The starting design is a 123-residue nanobody directed at a zinc ribbon domain-containing protein from Actinomycetes. All structures and binding outcomes here are computed predictions, not experimental measurements.

Target sequence: MTHRVYCSICGRRFHRRTKTRRHVSYKFWWCETATRGKGNPCHAPQVRETELRRAITCVLDLGEWENDAVLEQVRTITISPNRQAVVTLEDGRVHTITLGEEN

Starting nanobody: QVQLQESGGGLVQAGGSLRLSCTTSGLTSDDYYISWFRQAPGEEREFVGAIYAGNGIRDYADSVKGRFTISRDNAKNTFYLQMNSLKTEDTAVYYCAALVLSRDRRPELRHYWGQGTQVTVSS

Predicted structure:
């Protein structure tokens, strides 16, 4: 998914990061601008990788995450402060889906 | 050639209302966001709200939720920021910007800016 997920505010990419909390590690995605500085000028949400995968799997009507199928079909994703994702497919279809909140 | 021009700024009393316009040209599809930002003297530019042209879904900063509304002229390339219940803290130069989606993989998406319009809220 590298180079496919963008911030709807600044247009920069979301980057995959690891967070550890109370001895549990998980992967999340966050706007490049937010990860570089003090604060979050884009008001960008942090998105768990599991939720990003669930949303994409839902849009593609897949039973489970399949990396090759996703890379073949998904052109871009933009993520907004209100956790809306605009998913543009290689065939030109556009879907909007809400990303679940980070726990 | 994408161009954006803000208008409608001015002086208004606290509690009043004002509508800003963002007139666009050079945008040939609805694969873009129109965003509003504001910047007060000595402050960093702050996100206010956005609309995705493709489906009209809107997003707002917490500081303006319930008071500001973004809309689009159905027949024209003009977007509006309706500002109600204005506060002195809303005093700033307001900018509209377009973020254009690309078919190509890019390090970042193209961003176009207007020149800004001054809004001054007096007590």
């Amino acid at each position: 998914m590298t180079h496919r997920v963008y911030c709807s505010i600044c247009g920069r990419r979301f980057h995959r990061r690891t967070k550890t909390r109370r001895h549990v590690s998980y992967k999340f995605w966050w706007c490049e601008t937010a990860t570089r500085g003090k604060g979050n000028p884009c008001h960008a949400p942090q998105v768990r990788e599991t939720e990003l995968r669930r949303a994409i799997t839902c849009v593609l009507d897949l039973g489970e995450w399949e990396n090759d199928a996703v890379l073949e079909q998904v052109r871009t994703i933009t993520i907004s402060p209100n956790r809306q994702a605009v998913v543009t497919l290689e065939d030109g279809r556009v879907h909007t889906i809400t990303l679940g909140e980070e726990n | 050639q994408v161009q954006l021009q803000e208008s409608g700024g001015g002086l208004v009393q606290a509690g009043g209302s004002l509508r800003l316009s963002c007139t666009t040209s050079g945008l040939t599809s609805d694969d873009y966001y129109i965003s509003w930002f504001r910047q007060a003297p000595g402050e960093e530019r702050e996100f206010v709200g956005a609309i995705y042209a493709g489906n009209g879904i809107r997003d707002y900063a917490d500081s303006v939720k319930g008071r500001f509304t973004i809309s689009r002229d159905n027949a024209k390339n003009t977007f509006y920021l309706q500002m109600n219940s204005l506060k002195t803290e809303d005093t700033a130069v307001y900018y509209c910007a377009a973020l254009v989606l690309s078919r190509d993989r890019r390090p970042e998406l193209r961003h176009y800016w207007g020149q800004g319009t001054q809004v001054t809220v007096s007590s």

Residues are numbered sequentially along each chain, not by an antibody scheme. In CDR1, binder Tyr33 lies against target Ser8 and Thr78, while framework Phe37 and Phe47 cover target Ile9. CDR2 meets the target around Pro81, Asn82, Val86 and Thr96. CDR3 runs along the target's N-terminal segment and reaches its Arg75 and Glu90.

## Variant 1: Y33T

Binder Tyr33 packs against target Ser8 and Thr78 and hydrogen-bonds to the latter. Y33T is predicted to yield a far looser binder. The complex cannot be placed reliably, perhaps because threonine is too short to replace the ring.

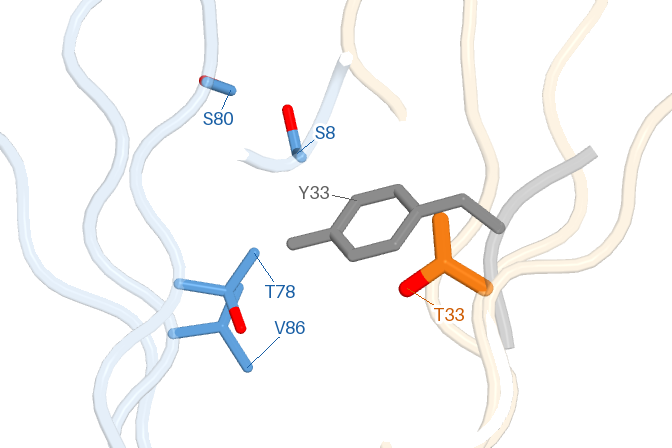
Y33T with target Ser8, Thr78, Ser80 and Val86, showing the old side chain in gray, the new in orange and the target in blue. The close-ups each come from a single predicted structure, whose polar contacts are dashed; the description keeps to bonds found in a majority of the models.

## Variant 2: R105D

Binder Arg105 forms a salt bridge with target Glu90 but rests against the like-charged target Arg4. Swapping in aspartate should leave binding about equally good. Asp105 only grazes target Arg75, so relief from repulsion may offset the lost salt bridge. The parent sequence is unchanged.

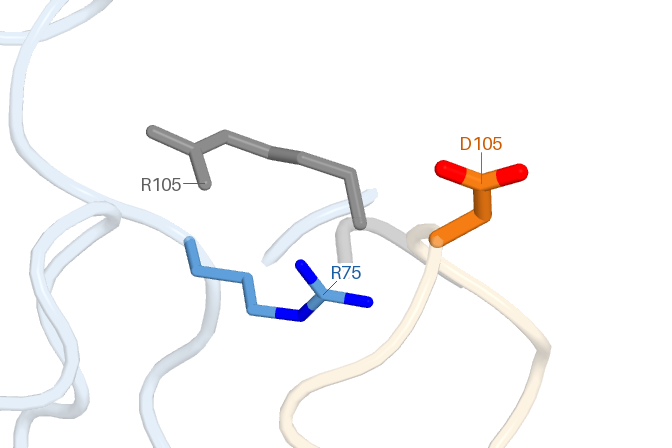
R105D near target Arg75, with the old binder overlaid on the new pose.

## Variant 3: R103T and E108P

In CDR3, Arg103 presses against target Arg75, another positive charge, and Glu108 touches target Arg12. With R103T and E108P, the nanobody is predicted to bind more strongly, and this becomes the parent sequence.

Thr103 has no stable contact, while Pro108 packs against target Thr76. Binder Pro107 gains target Tyr6, and binder Arg106 pairs with target Glu90, although it also nears Arg75. Removing a repulsive charge and stiffening the loop could both help, but their effects are not separated.

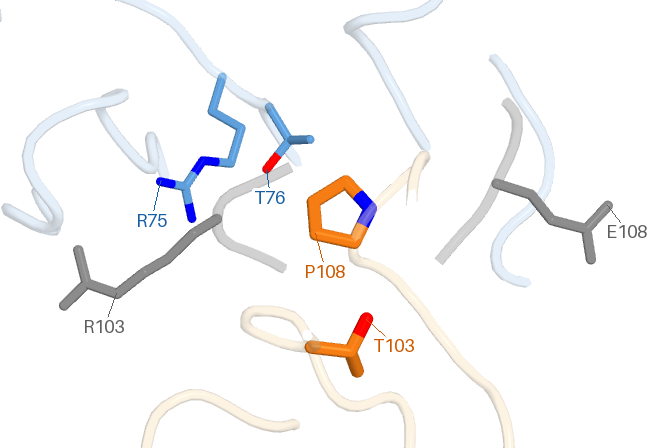
R103T and E108P near target Arg75 and Thr76, with the old binder overlaid on the new pose.

## Variant 4: I57V

In the parent sequence, Ile57 of CDR2 lies against target Gln84. With I57V installed, the binder is expected to prove roughly equivalent. Valine just brushes target Asn82 and Gln84, suggesting that hydrophobic bulk contributes little beside these polar residues. Ile57 stays.

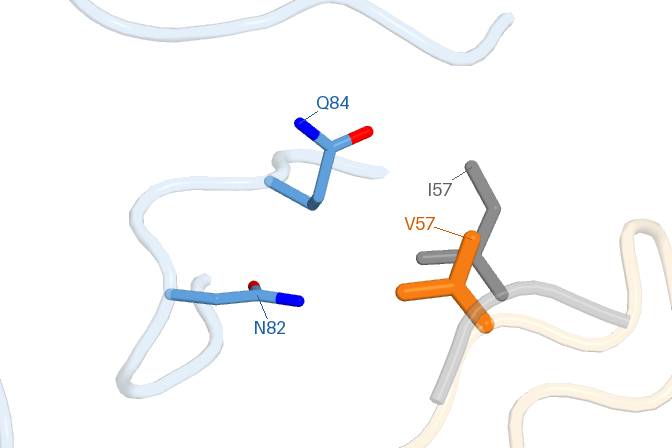
I57V beside target Asn82 and Gln84.

## Variant 5: L99I

Leu99 of CDR3 sits against target Ser8 and Gly11. When L99I is applied, the modelled interaction weakens. Isoleucine meets target Ile9 and Cys10 instead, and binder Arg106 and Pro107 lose their contacts with target Glu90 and Tyr6. Branching nearer the backbone may displace the loop, and leucine is retained.

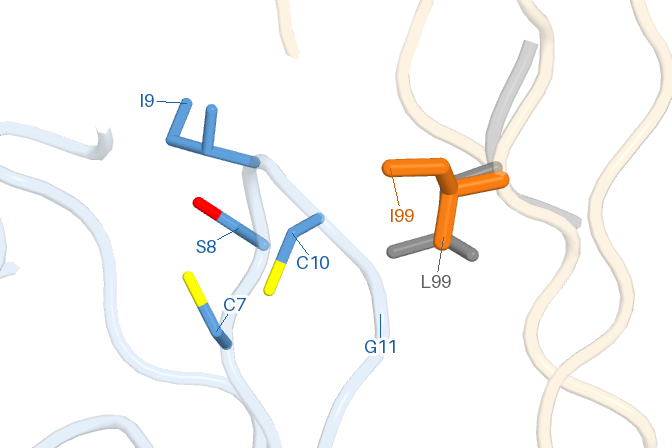
L99I with target Cys7, Ser8, Ile9, Cys10 and Gly11.

## Variant 6: L101W

Binder Leu101 now contacts Thr78 and Val86 on the target's strands. L101W yields a looser binder in the prediction and is not kept. Tryptophan hydrogen-bonds to target Thr76 but gives up the leucine's packing, and the Arg106 salt bridge to target Glu90 disappears. The indole is probably too large for this space.

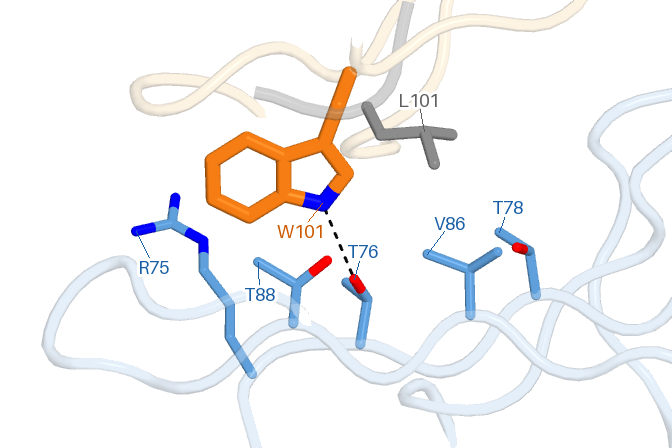
L101W among target Arg75, Thr76, Thr78, Val86 and Thr88.

## Variant 7: Y33E

Binder Tyr33 still rests on target Ser8 and donates or accepts a hydrogen bond at Thr78. Swapping in glutamate is predicted to leave a much weaker binder. No dependable pose emerges. A carboxylate can accept hydrogen bonds, but it lacks the ring's flat surface and is likely costly to bury.

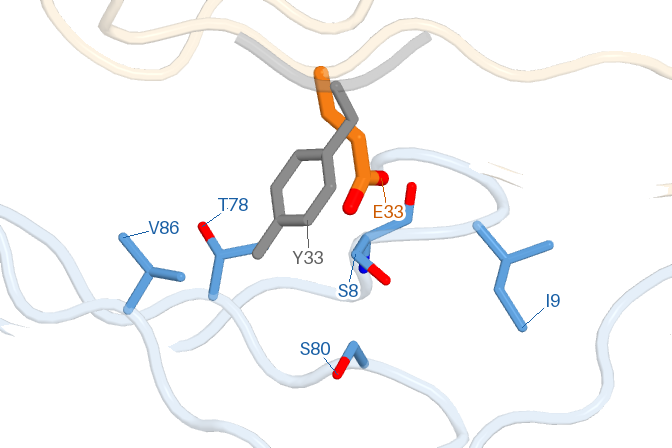
Y33E with target Ser8, Ile9, Thr78, Ser80 and Val86.

## Variant 8: D31E

Asp31 of CDR1 lightly touches target Val86, Thr88 and Val94. Carrying D31E, the nanobody should bind about as strongly as before. The longer side chain reaches Val94, but binder Leu101 loses target Thr78 and binder Pro107 loses target Tyr6. These changes may cancel, and the mutation is not carried forward.

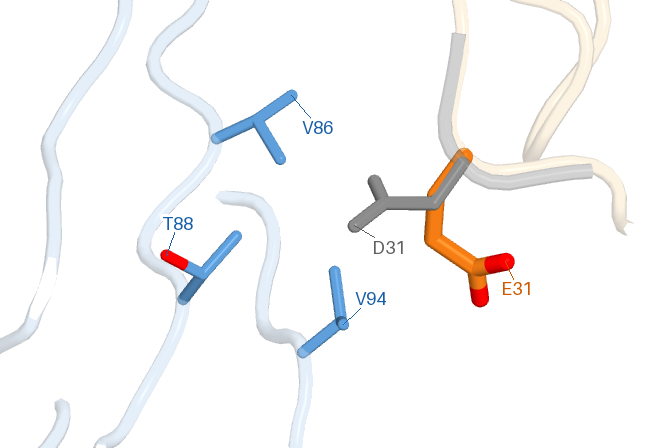
D31E near target Val86, Thr88 and Val94.

## Variant 9: Y33S

This mutation exchanges binder Tyr33, the partner of target Ser8 and Thr78, for serine. With Y33S installed, the binder is predicted to prove greatly inferior. Its placement is again uncertain. As with threonine, a hydroxyl apparently cannot substitute without the ring's reach and packing.

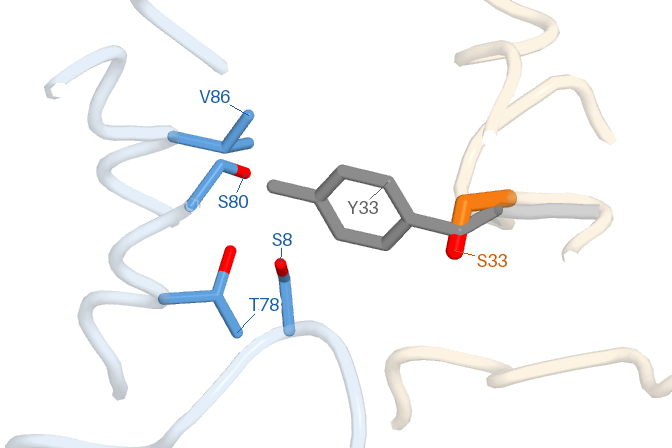
Y33S with target Ser8, Thr78, Ser80 and Val86, the variant overlaid on the earlier design's pose.

## Variant 10: I57N

Binder Ile57, which contacts target Gln84, becomes asparagine. When I57N is applied, the interaction should strengthen, making this the parent sequence. Asn57 keeps the Gln84 contact and adds a hydrogen bond to target Asn82. An amide plausibly suits this polar edge better than isoleucine or valine, whose side chains cannot form such a bond.

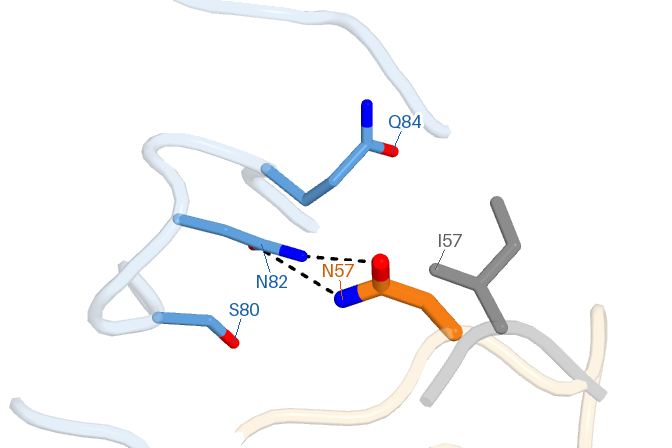
I57N beside target Ser80, Asn82 and Gln84.

## Variant 11: T103A

In the current parent sequence, binder Thr103 makes a backbone hydrogen bond to target Arg75. T103A yields a binder of about equal predicted strength. Alanine preserves the bond, so the threonine side chain seems dispensable here. Thr103 remains.

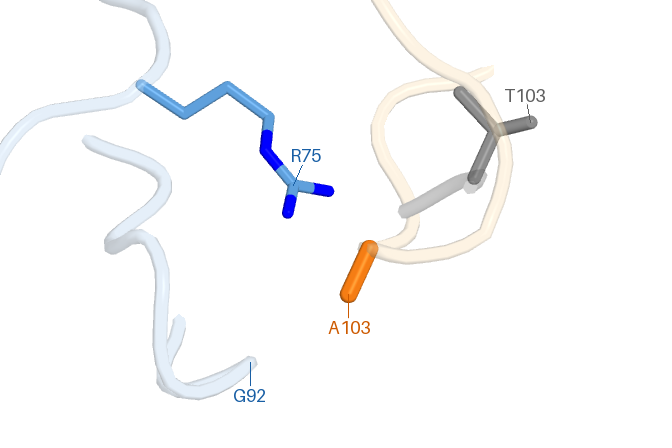
T103A near target Arg75 and Gly92, with the old binder overlaid on the new pose.

## Variant 12: R105Q

Binder Arg105 now also hydrogen-bonds to target Arg75 through the backbone. Swapping in glutamine is expected to leave binding much the same. Gln105 has no lasting contact, while binder Pro108 gains target Tyr6 and Thr76. As with aspartate, the loop seems able to compensate, and Arg105 stays.

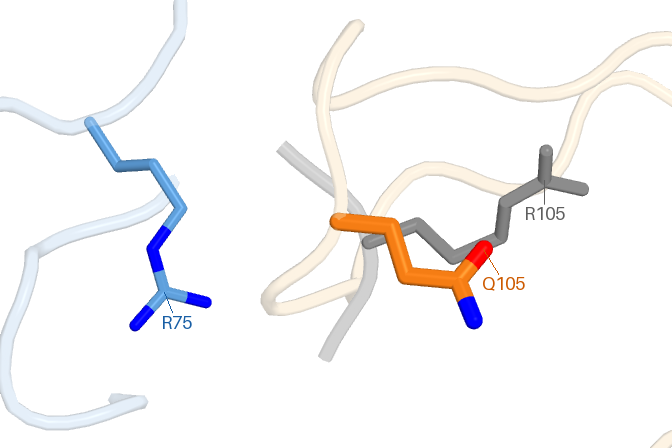
R105Q near target Arg75.

## Variant 13: Y33S and L101Y

Binder Tyr33 engages target Ser8 and Thr78, and binder Leu101 touches target Val86. With Y33S and L101Y together, the nanobody is predicted to bind far less strongly. No reliable pose is obtained. Y33S alone had a similar effect on an earlier parent sequence, so this variant says little about L101Y.

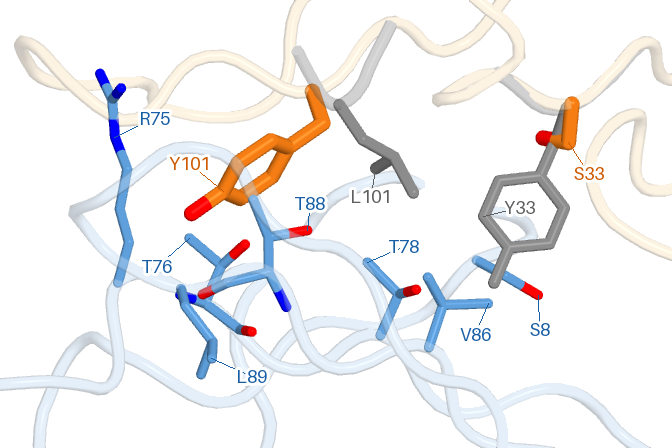
Y33S and L101Y with target Ser8, Arg75, Thr76, Thr78, Val86, Thr88 and Leu89, the variant overlaid on the earlier design's pose.

## Variant 14: Y52W

Tyr52 of CDR2 rests on target Val86. With Y52W installed, the binder is predicted to prove superior, and it becomes the parent sequence.

Trp52 keeps the Val86 contact, and its larger ring may cover this hydrophobic spot better. CDR3 also adjusts: Leu101 and Thr103 gain target Thr88, and Ser102 takes over Thr103's backbone hydrogen bond to target Arg75. The benefit may therefore be partly indirect.

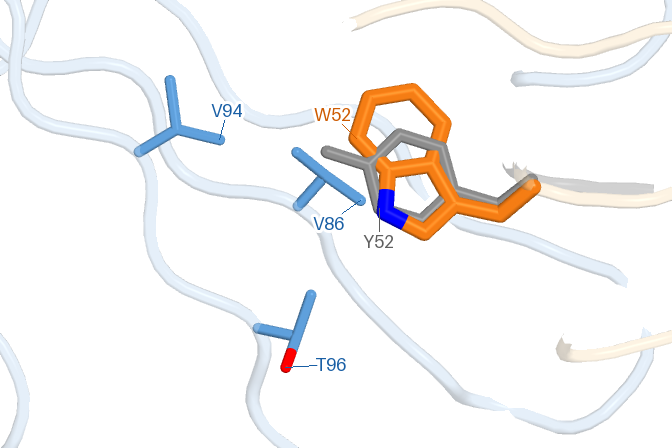
Y52W with target Val86, Val94 and Thr96.

## Variant 15: L101Y

Binder Leu101 now nestles among target Thr78, Val86 and Thr88. When L101Y is applied alone, predicted binding weakens sharply. Tyrosine hydrogen-bonds to Thr78 and keeps Thr88 but loses Val86, while binder Thr103 loses target Thr88 and Gly92. As with tryptophan, a new hydrogen bond apparently cannot repay the disruption caused by a bulky ring. Leu101 is retained.

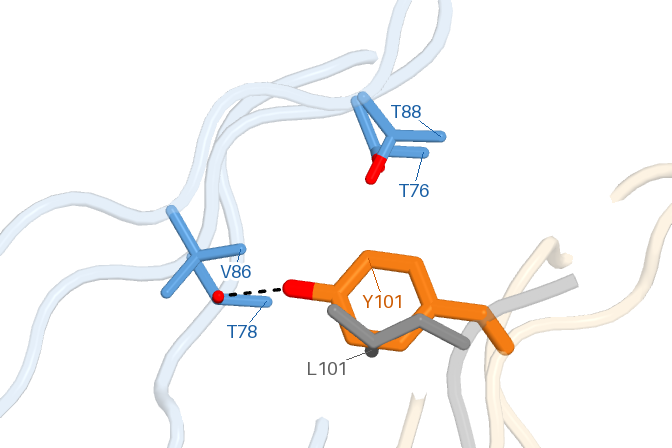
L101Y among target Thr76, Thr78, Val86 and Thr88.

## Variant 16: Y33W and L109P

Binder Tyr33 contacts target Ser8 and Thr78, and binder Leu109 lies across target Tyr6 and Thr76. Y33W with L109P yields a far looser binder in the prediction, and neither is kept.

Trp33 retains Ser8 and the Thr78 hydrogen bond and reaches target Ser80 and Val86, while Pro109 holds only Tyr6. Binder Asp59 loses a hydrogen bond to target Asn82, and binder Ser102 loses its bond to target Arg75. Crowding by tryptophan or backbone restriction by proline could be responsible, as neither is tested alone.

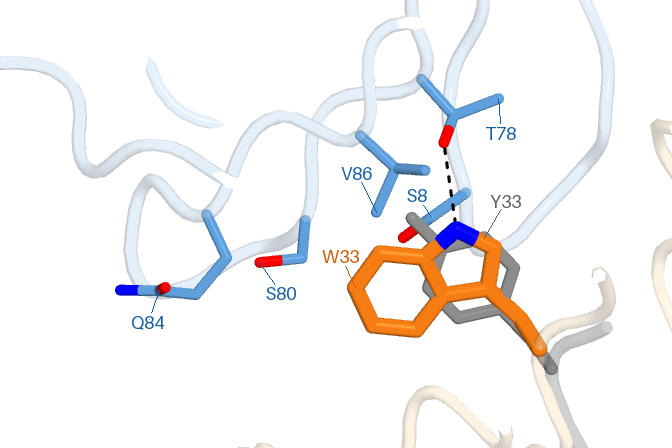
Y33W with target Ser8, Thr78, Ser80, Gln84 and Val86.

## The resulting design

Variant 14 is the best design overall, carrying Y52W, I57N, R103T and E108P. It is predicted to bind far better than the starting nanobody, with a confidently modelled interface.

Final sequence: QVQLQESGGGLVQAGGSLRLSCTTSGLTSDDYYISWFRQAPGEEREFVGAIWAGNGNRDYADSVKGRFTISRDNAKNTFYLQMNSLKTEDTAVYYCAALVLSTDRRPPLRHYWGQGTQVTVSS

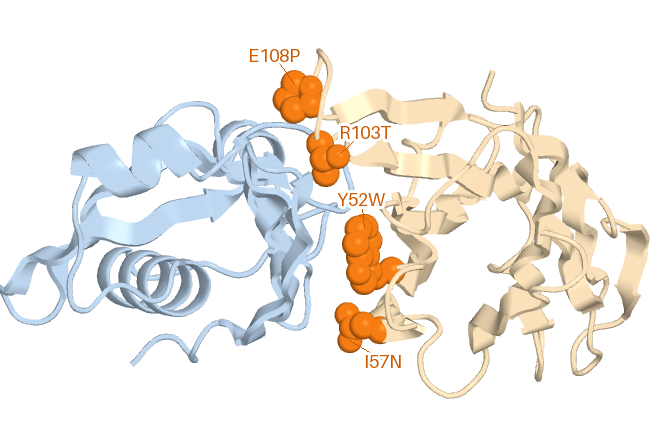
The whole final complex, with the target in pale blue, the binder in pale orange and side chains that differ from the start as orange spheres.

## What the target favors

The predictions favor tyrosine at binder position 33, packed against target Ser8 and hydrogen-bonded to Thr78. They favor leucine at 99 against target Ser8 and Gly11, leucine at 101 among target Thr78, Val86 and Thr88, and tryptophan at 52 over Val86. At the polar edge, asparagine is preferred at 57, joining binder Arg58 and Asp59 in hydrogen-bonding to target Asn82. Binder Phe37 and Phe47 cover target Ile9, although neither is varied.

Near target Arg75 and Thr76, the favored CDR3 combines a small neutral residue at 103 with proline at 108. Binder position 105 tolerates different charges, and position 31 accepts either acidic residue. The predictions argue against small or acidic residues at 33, isoleucine at 99, large aromatics at 101, and Trp33 combined with Pro109.